# Designing a nanobody against a DUF2007 domain-containing protein

The target is a DUF2007 domain-containing protein from Eubacteriales.

Target sequence: MTQYCNRCCLPFDGECCPVCGRKNAKQIGPNDLCFLTEKEQLWSGMLADVLNQQKIPFVQKNVFGAGMAMKIGLMNERIRFYVFYGHLAEAKMIVDELFSPLSEE

Starting nanobody, numbered sequentially along the chain: QVQLVESGGGLVRPGGSLRLSCAASGSGFVLVIMGWYRQAPGKQRELVARINFAGDTEYADSVKGRFTISRDNAKNAVYLQMNSLKPEDTAVYYCNARLLGQPGVQYWGQGTQVTVSS

This is the structural model for those sequences.
Amino acid sequence: MTQYCNRCCLPFDGECCPVCGRKNAKQIGPNDLCFLTEKEQLWSGMLADVLNQQKIPFVQKNVFGAGMAMKIGLMNERIRFYVFYGHLAEAKMIVDELFSPLSEE
Amino acid sequence: QVQLVESGGGLVRPGGSLRLSCAASGSGFVLVIMGWYRQAPGKQRELVARINFAGDTEYADSVKGRFTISRDNAKNAVYLQMNSLKPEDTAVYYCNARLLGQPGVQYWGQGTQVTVSS
Repeated sequence: MTQYCNRCCLPFDGECCPVCGRKNAKQIGPNDLCFLTEKEQLWSGMLADVLNQQKIPFVQKNVFGAGMAMKIGLMNERIRFYVFYGHLAEAKMIVDELFSPLSEE
Repeated sequence: QVQLVESGGGLVRPGGSLRLSCAASGSGFVLVIMGWYRQAPGKQRELVARINFAGDTEYADSVKGRFTISRDNAKNAVYLQMNSLKPEDTAVYYCNARLLGQPGVQYWGQGTQVTVSS
């Protein structure tokens, strides 16, 4: 049975979350929010547009705080994407297709 | 339903230039990879250039430095700027696309003739 770590937003198999080591996991459900990918701001807009076109709900979170970016004088945010577990496999395939290298074919 | 429509072919002198365009008509799809292939009489169709969704490119060795592929994701269009054309570039040029969620499936345009001759 696939478990869910609500702290790391990860589905996993086994006794403990592989990232944080906690055992207080529950059985994963289709509405549990899961980490999908992290992209630079340039690519995050493009990925968001595609997920919207594919009717996949998602959540975005900034990795850098705004105060930190202003302190260095450059805006170089990274964006984490999260999707419900019921969409995770489909969303992973989308990311893989969009960002796969050309030369490996 | 996706239809690919090429334009911009024609007759040109050696050393000349042409710009090919290909537009995908329809809605409800995402173009993951677009590209140009060519086929000369009696030969197999060969890759000329391709470009992925993020703008990474790949070129056949025979056209590197002379041809440039680009895409406009908002218009669902791909372009091929062909400079320093040679008689051996004479072929029918086909637009090609692969759509998100359709692994192993390729869409082809009808082709546009490019003739490089004195």

All structures and effects on binding described here are computed predictions, not laboratory measurements.

## CDR2, CDR3 and the target's C-terminal region

The first candidate carries N52L in CDR2, and the predicted result is a setback. In the parent, which at any stage is the best design so far, the binder's N52 rests against target L102. Leucine might seem a natural partner for another leucine, yet the candidate has no reliable bound pose. The site may need the smaller size or the polar amide of asparagine.

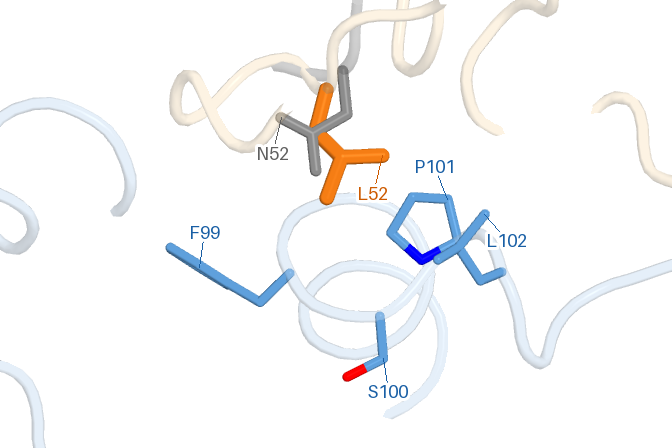
N52L near target F99, S100, P101 and L102, with the old side chain in gray, the new one in orange and the target's residues in blue. Here and below, any dashes link polar atoms that lie close in one sampled model; some don't hold up in repeat predictions, and the text doesn't count them.

Variant G101K, in CDR3, is modelled as an improved binder. Glycine offers only a backbone hydrogen bond to target E97. Lysine keeps that bond, lies against target I94, hydrogen-bonds to target Q54 and forms a salt bridge with target E90. The likely advantage is that both parts of the side chain find partners: the hydrocarbon stem covers a nonpolar residue while the charged tip reaches polar ones. G101K is carried forward in the new parent.

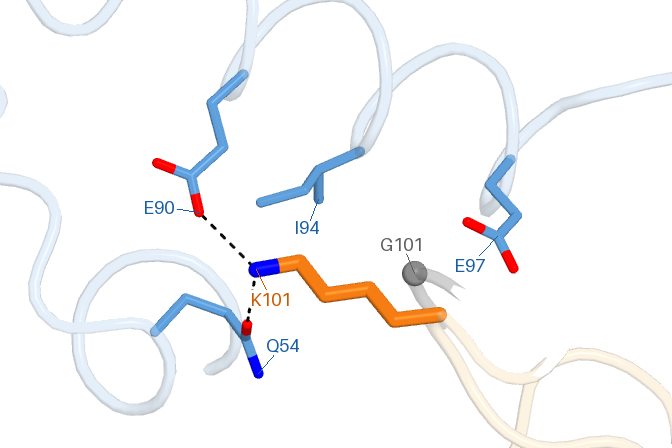
G101K with target Q54, E90, I94 and E97.

At the same position, the K101Y change is predicted to hurt binding. The parent's lysine engages target Q54, E90, I94 and E97, whereas the tyrosine candidate cannot be placed on the target with confidence. Tyrosine can pack and form hydrogen bonds, but it is stiffer and has no positive charge to offer E90. Simply filling the space does not appear to be enough, and lysine stays.

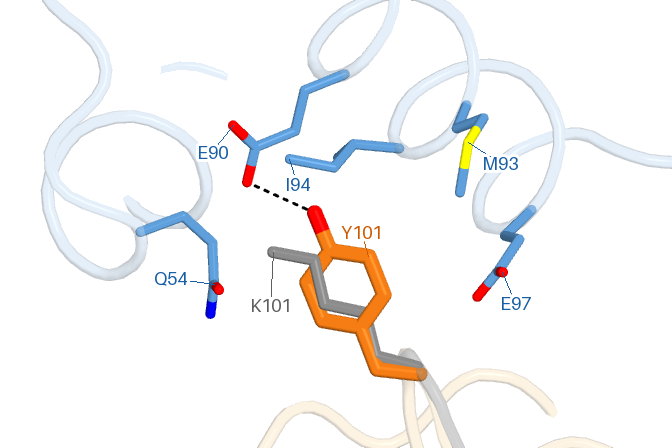
K101Y with target Q54, E90, M93, I94 and E97.

## Side chains on and around the target's helices

The interaction made by the L100Y variant is predicted to lose a great deal of strength against the parent. The binder's L100, in CDR3, sits against target Q54, I94 and E97, where two helices come together. With tyrosine there, no dependable pose emerges. A long, flat ring ending in a hydroxyl probably fits poorly in a space that suits a compact, branched side chain.

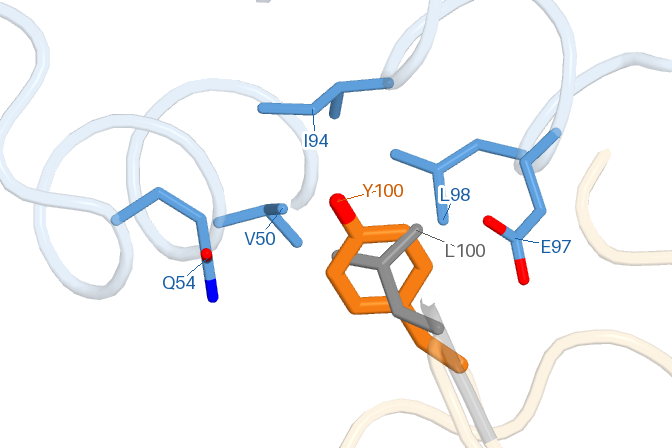
L100Y with target V50, Q54, I94, E97 and L98.

The F53I variant's affinity for the target is estimated to be lower than the parent's. The binder's F53, in CDR2, lies on a hydrophobic patch formed by target M46, V50, L98 and F99. Isoleucine is also hydrophobic, but it leaves the binding pose uncertain. It is shorter and branches close to the backbone, so it presumably cannot span the patch as an aromatic ring does.

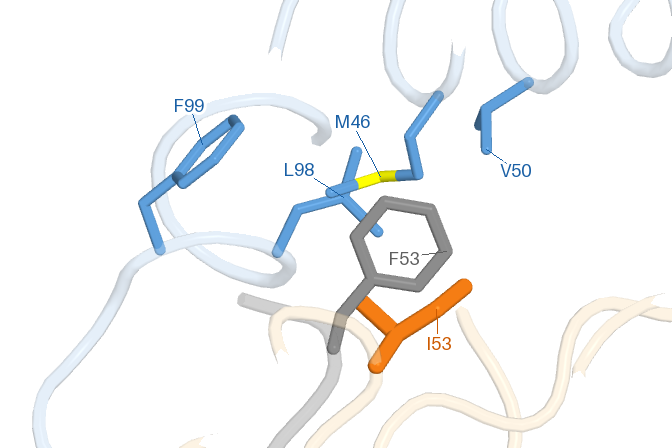
F53I with target M46, V50, L98 and F99.

For D56V, in CDR2, the prediction is a neutral change. The binder's aspartate only grazes target L102, and valine does the same. Elsewhere, binder K101 gains packing against target E90 while binder F53 loses touch with target F99. Both of these short side chains seem to stop too far from the target for their chemistry to matter, and the parent keeps D56.

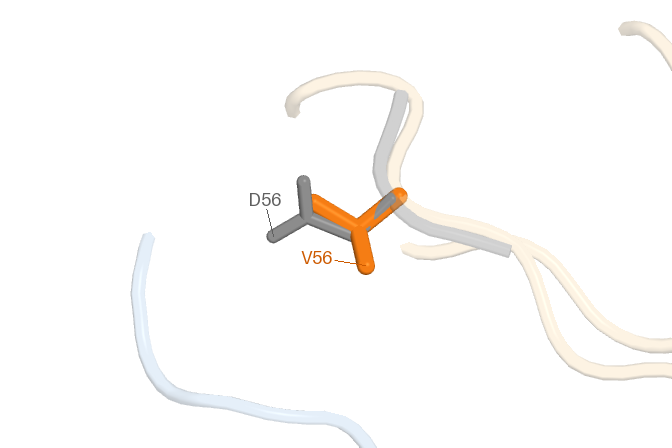
D56V, with no target residue near enough to be drawn.

Variant L100S is modelled as a severely compromised binder. Serine removes most of the nonpolar bulk that the binder's leucine sets against target Q54, I94 and E97, and no convincing pose remains. Taken with L100Y, this suggests a site that needs filling but is selective about size and shape. A small polar group would leave the hydrophobic surface of target I94 poorly covered.

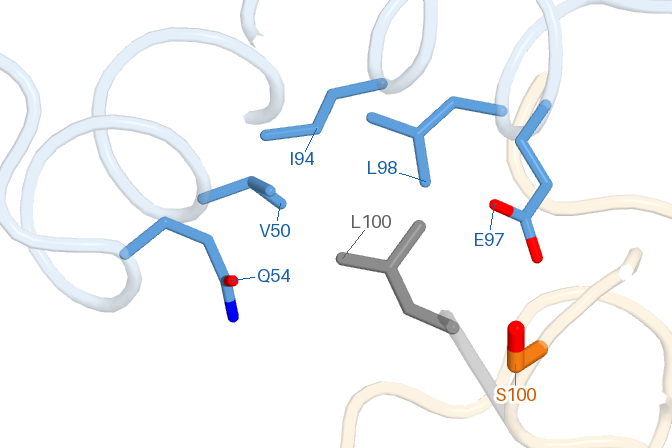
L100S laid onto the parent's pose, with target V50, Q54, I94, E97 and L98.

The L100M change is expected to hurt binding. Methionine retains the leucine's contacts with target Q54, I94 and E97 and also reaches target V50, although binder F53 no longer meets target F99. The setback is milder than with tyrosine or serine, as befits a closer chemical relative. The contacts alone do not account for it, but a flexible, unbranched chain may fit less snugly and cost more to hold still. Touching more of the target does not guarantee a better design.

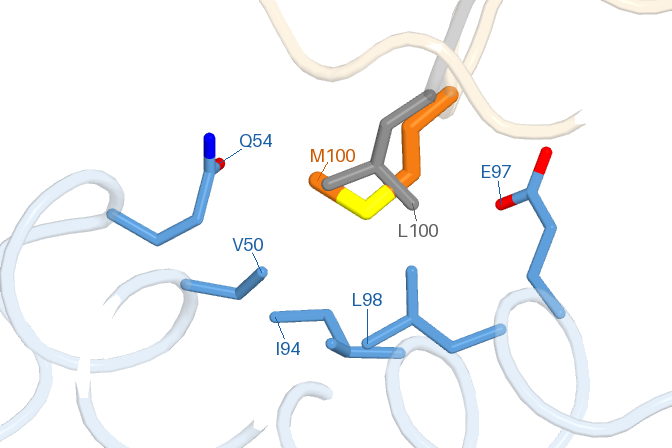
L100M with target V50, Q54, I94, E97 and L98.

## CDR1 and the edge of CDR3

The interaction made by the L31P variant is predicted to keep the strength of the parent. Neither leucine nor proline at this CDR1 position makes a lasting contact with the target. Proline restricts the backbone, but the loop appears to accept that restriction without benefiting from it. The substitution is not kept.

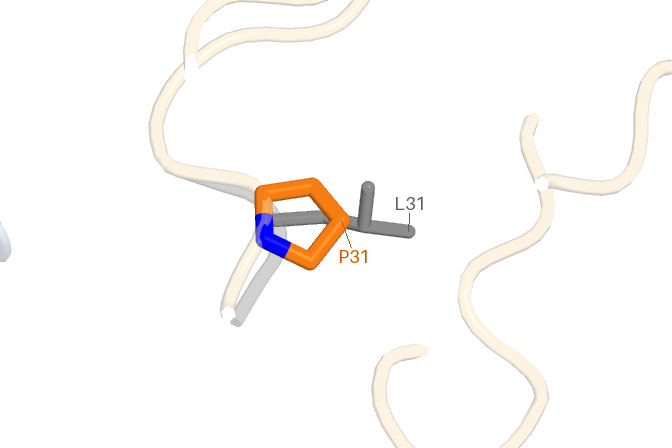
L31P, with no target residue close enough to be shown.

The V32W variant's affinity is estimated to be far lower than the parent's. Unlike its neighbor at position 31, the binder's V32 touches the target, packing against E97. Tryptophan is much larger, and the candidate has no well-defined pose. The ring probably crowds the target helix or disturbs the binder's own loops. Adjacent positions in one loop can thus differ sharply in what they tolerate.

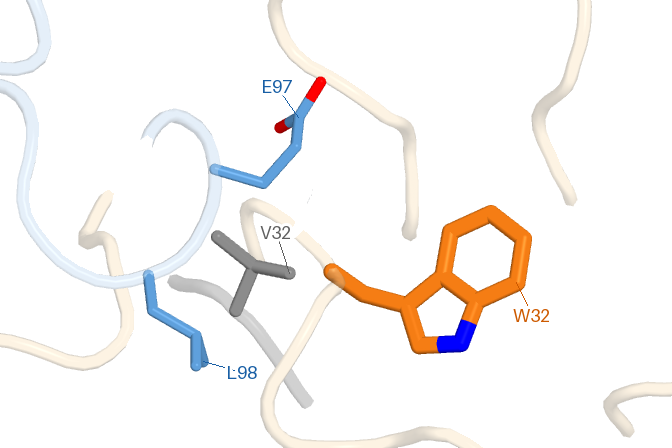
V32W with target E97 and L98.

For L99H, in CDR3, the computed result is a setback. The binder's leucine only brushes target E97, and histidine makes no persistent contact. Binder K101 gains packing against target E90, but binder F53 and A54 both lose contact with target F99. Since position 99 itself contributes so little to the interface, the effect is probably indirect. Leucine may help to support the loops in their binding arrangement.

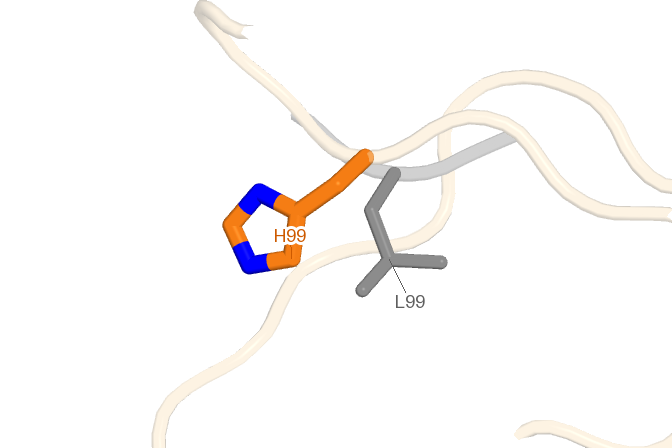
L99H, with no target residue within drawing distance.

Variant F29P, in CDR1, is modelled as a binder equivalent to the parent. The binder's F29 meets the target through a backbone hydrogen bond to Q53, while proline has no stable contact. Both the ring and the hydrogen bond disappear at little apparent cost, which suggests that this edge of the interface contributes little. The parent is unchanged.

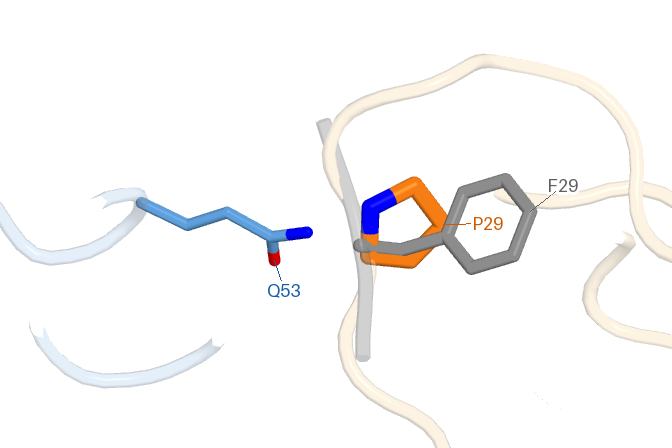
F29P with target Q53.

The F29I change is predicted to be neutral for binding. The backbone hydrogen bond to target Q53 gives way to a glancing contact. Binder K101 gains packing against target E90 and binder F53 loses it against target F99, the same shifts seen with D56V. Because they follow substitutions in different loops, they may reflect slight settling of the pose more than anything specific to isoleucine. F29 is retained.

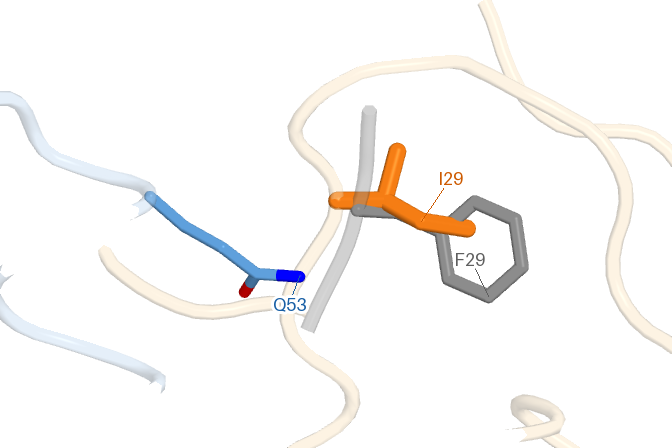
F29I with target Q53.

## CDR2 and the CDR1 rim

The interaction made by the F53D variant is predicted to lose much of its strength against the parent. Aspartate replaces the ring that covers target M46, V50, L98 and F99, and no trustworthy pose is found. The loss is larger than with isoleucine, plausibly because two penalties combine. The side chain is too short to cover the patch, and its charge would have to shed water without finding a polar partner.

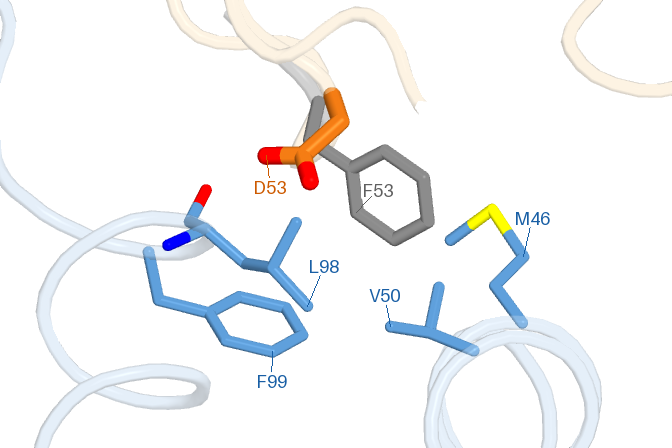
F53D laid onto the parent's pose, with target M46, V50, L98 and F99.

The A54P variant's affinity is estimated to be higher than the parent's. In the parent, this CDR2 alanine packs against target F99. Proline keeps that contact, packs against target W43 and makes a backbone hydrogen bond to the same tryptophan. Binder K101 also gains packing against target E90. Proline rings often sit well against aromatic side chains, and the restricted backbone may hold the carbonyl in position to accept the hydrogen bond. The parent becomes G101K+A54P.

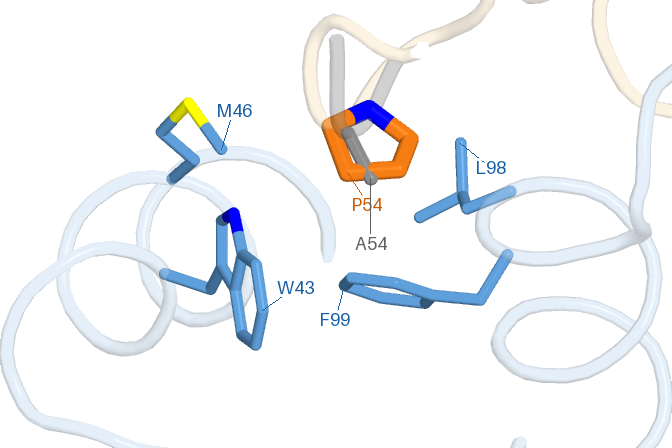
A54P with target W43, M46, L98 and F99.

For F29L, the prediction is a neutral change. As with isoleucine, the binder's backbone hydrogen bond to target Q53 is replaced by a faint contact. Phenylalanine, proline, isoleucine and leucine all give similar results here, so the target seems to ask little of this side chain. The substitution is not carried forward.

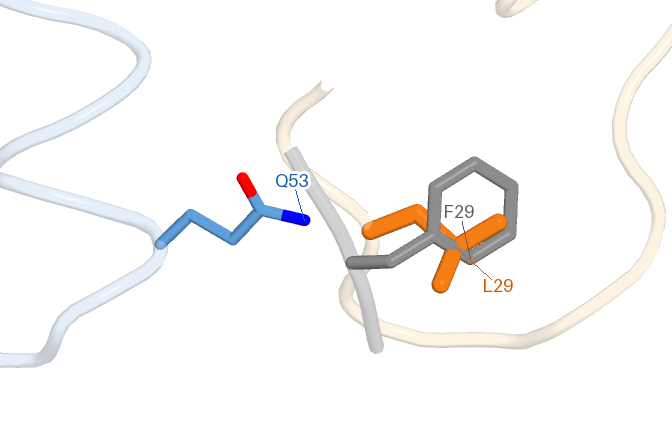
F29L with target Q53.

Variant F53W is modelled as a binder on a par with the parent. Tryptophan preserves the contacts with target M46, V50, L98 and F99 and extends to target L47. Set beside the isoleucine and aspartate results, this points to a preference for a broad aromatic surface, which either ring can supply. The extra reach brings no clear gain, and phenylalanine stays.

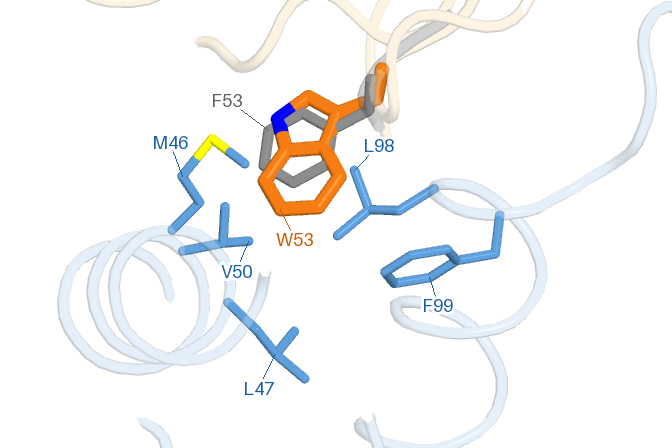
F53W with target M46, L47, V50, L98 and F99.

The D56E change is predicted to help binding. Where the binder's aspartate only skims target L102, glutamate packs against target P101 and L102 and forms a hydrogen bond to the L102 backbone. The charge is the same, so the likely cause is the additional methylene group, which lets the carboxylate reach a partner. This also fits the neutral result for valine, which is short and lacks a polar tip. The parent becomes G101K+A54P+D56E.

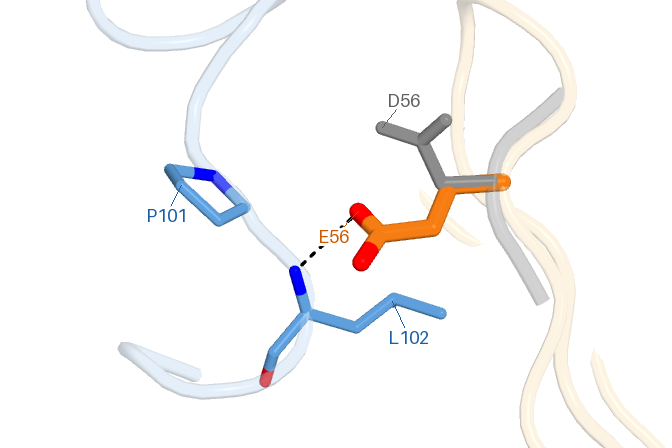
D56E with target P101 and L102.

Made on this parent, the L31P variant forms an interaction that is again predicted to keep the parent's strength. Neither the old nor the new side chain stays in contact with the target. The changes in CDR2 have apparently given this CDR1 position no new role, and leucine is retained.

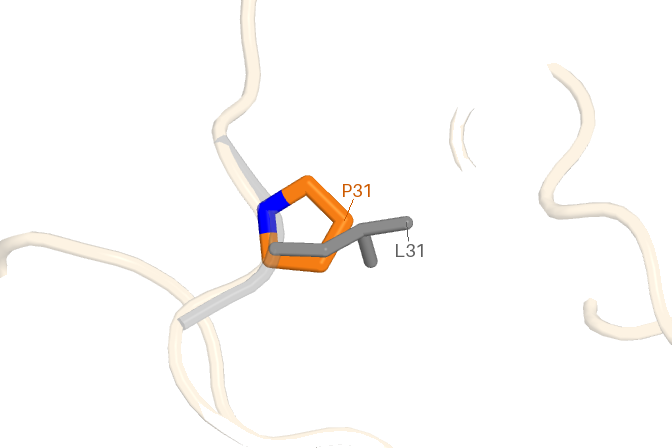
L31P on the G101K+A54P+D56E parent, with no target residue near enough to be drawn.

## The whole interface

The best design overall is G101K+A54P+D56E. It is predicted to bind far better than the starting nanobody, although confidence in its modelled interface is only moderate.

Final sequence: QVQLVESGGGLVRPGGSLRLSCAASGSGFVLVIMGWYRQAPGKQRELVARINFPGETEYADSVKGRFTISRDNAKNAVYLQMNSLKPEDTAVYYCNARLLKQPGVQYWGQGTQVTVSS

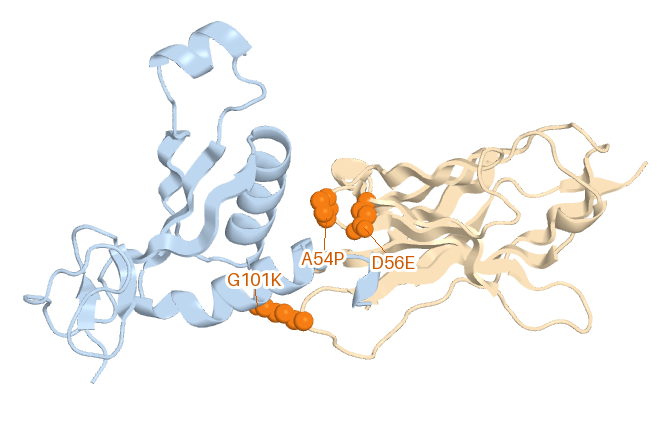
The final complex, with the target in pale blue, the binder in pale orange and the side chains that differ from the start as orange spheres.

The predictions favor a binder that covers the hydrophobic face of the target's helices with closely fitted side chains. Binder position 53 needs an aromatic ring, phenylalanine or tryptophan, over target M46, V50, L98 and F99. Position 100 does best with leucine, which in the final model lies against target Q54, I94, E97 and L98. Proline at binder position 54 extends the covered surface to target W43, and the compact valine at position 32 fits beside target L98.

Around this core, the predictions favor polar side chains that can reach a partner. Lysine at binder position 101 crosses target I94 and engages Q54 and E90, while glutamate at position 56 reaches the backbone of target L102. Asparagine is preferred to leucine at binder position 52, where the final model shows a hydrogen bond to the backbone of target S100. The binder's V30, I33, R50 and R98 also make contacts, including a salt bridge from R98 to target E105, but these positions are never varied and their preferences remain unknown.

The substitutions to avoid, according to the predictions, are small polar or charged groups at binder positions 53 and 100, bulky rings at 32, 100 and 101, and hydrophobic replacements of a different shape, such as isoleucine at 53 or methionine at 100. Binder L99 is best left in place despite its slight contact, whereas positions 29 and 31 accept the substitutions tried without gain. The predicted improvements all come from lengthening or enlarging a small residue beside the core so that it meets nearby target groups with matching chemistry.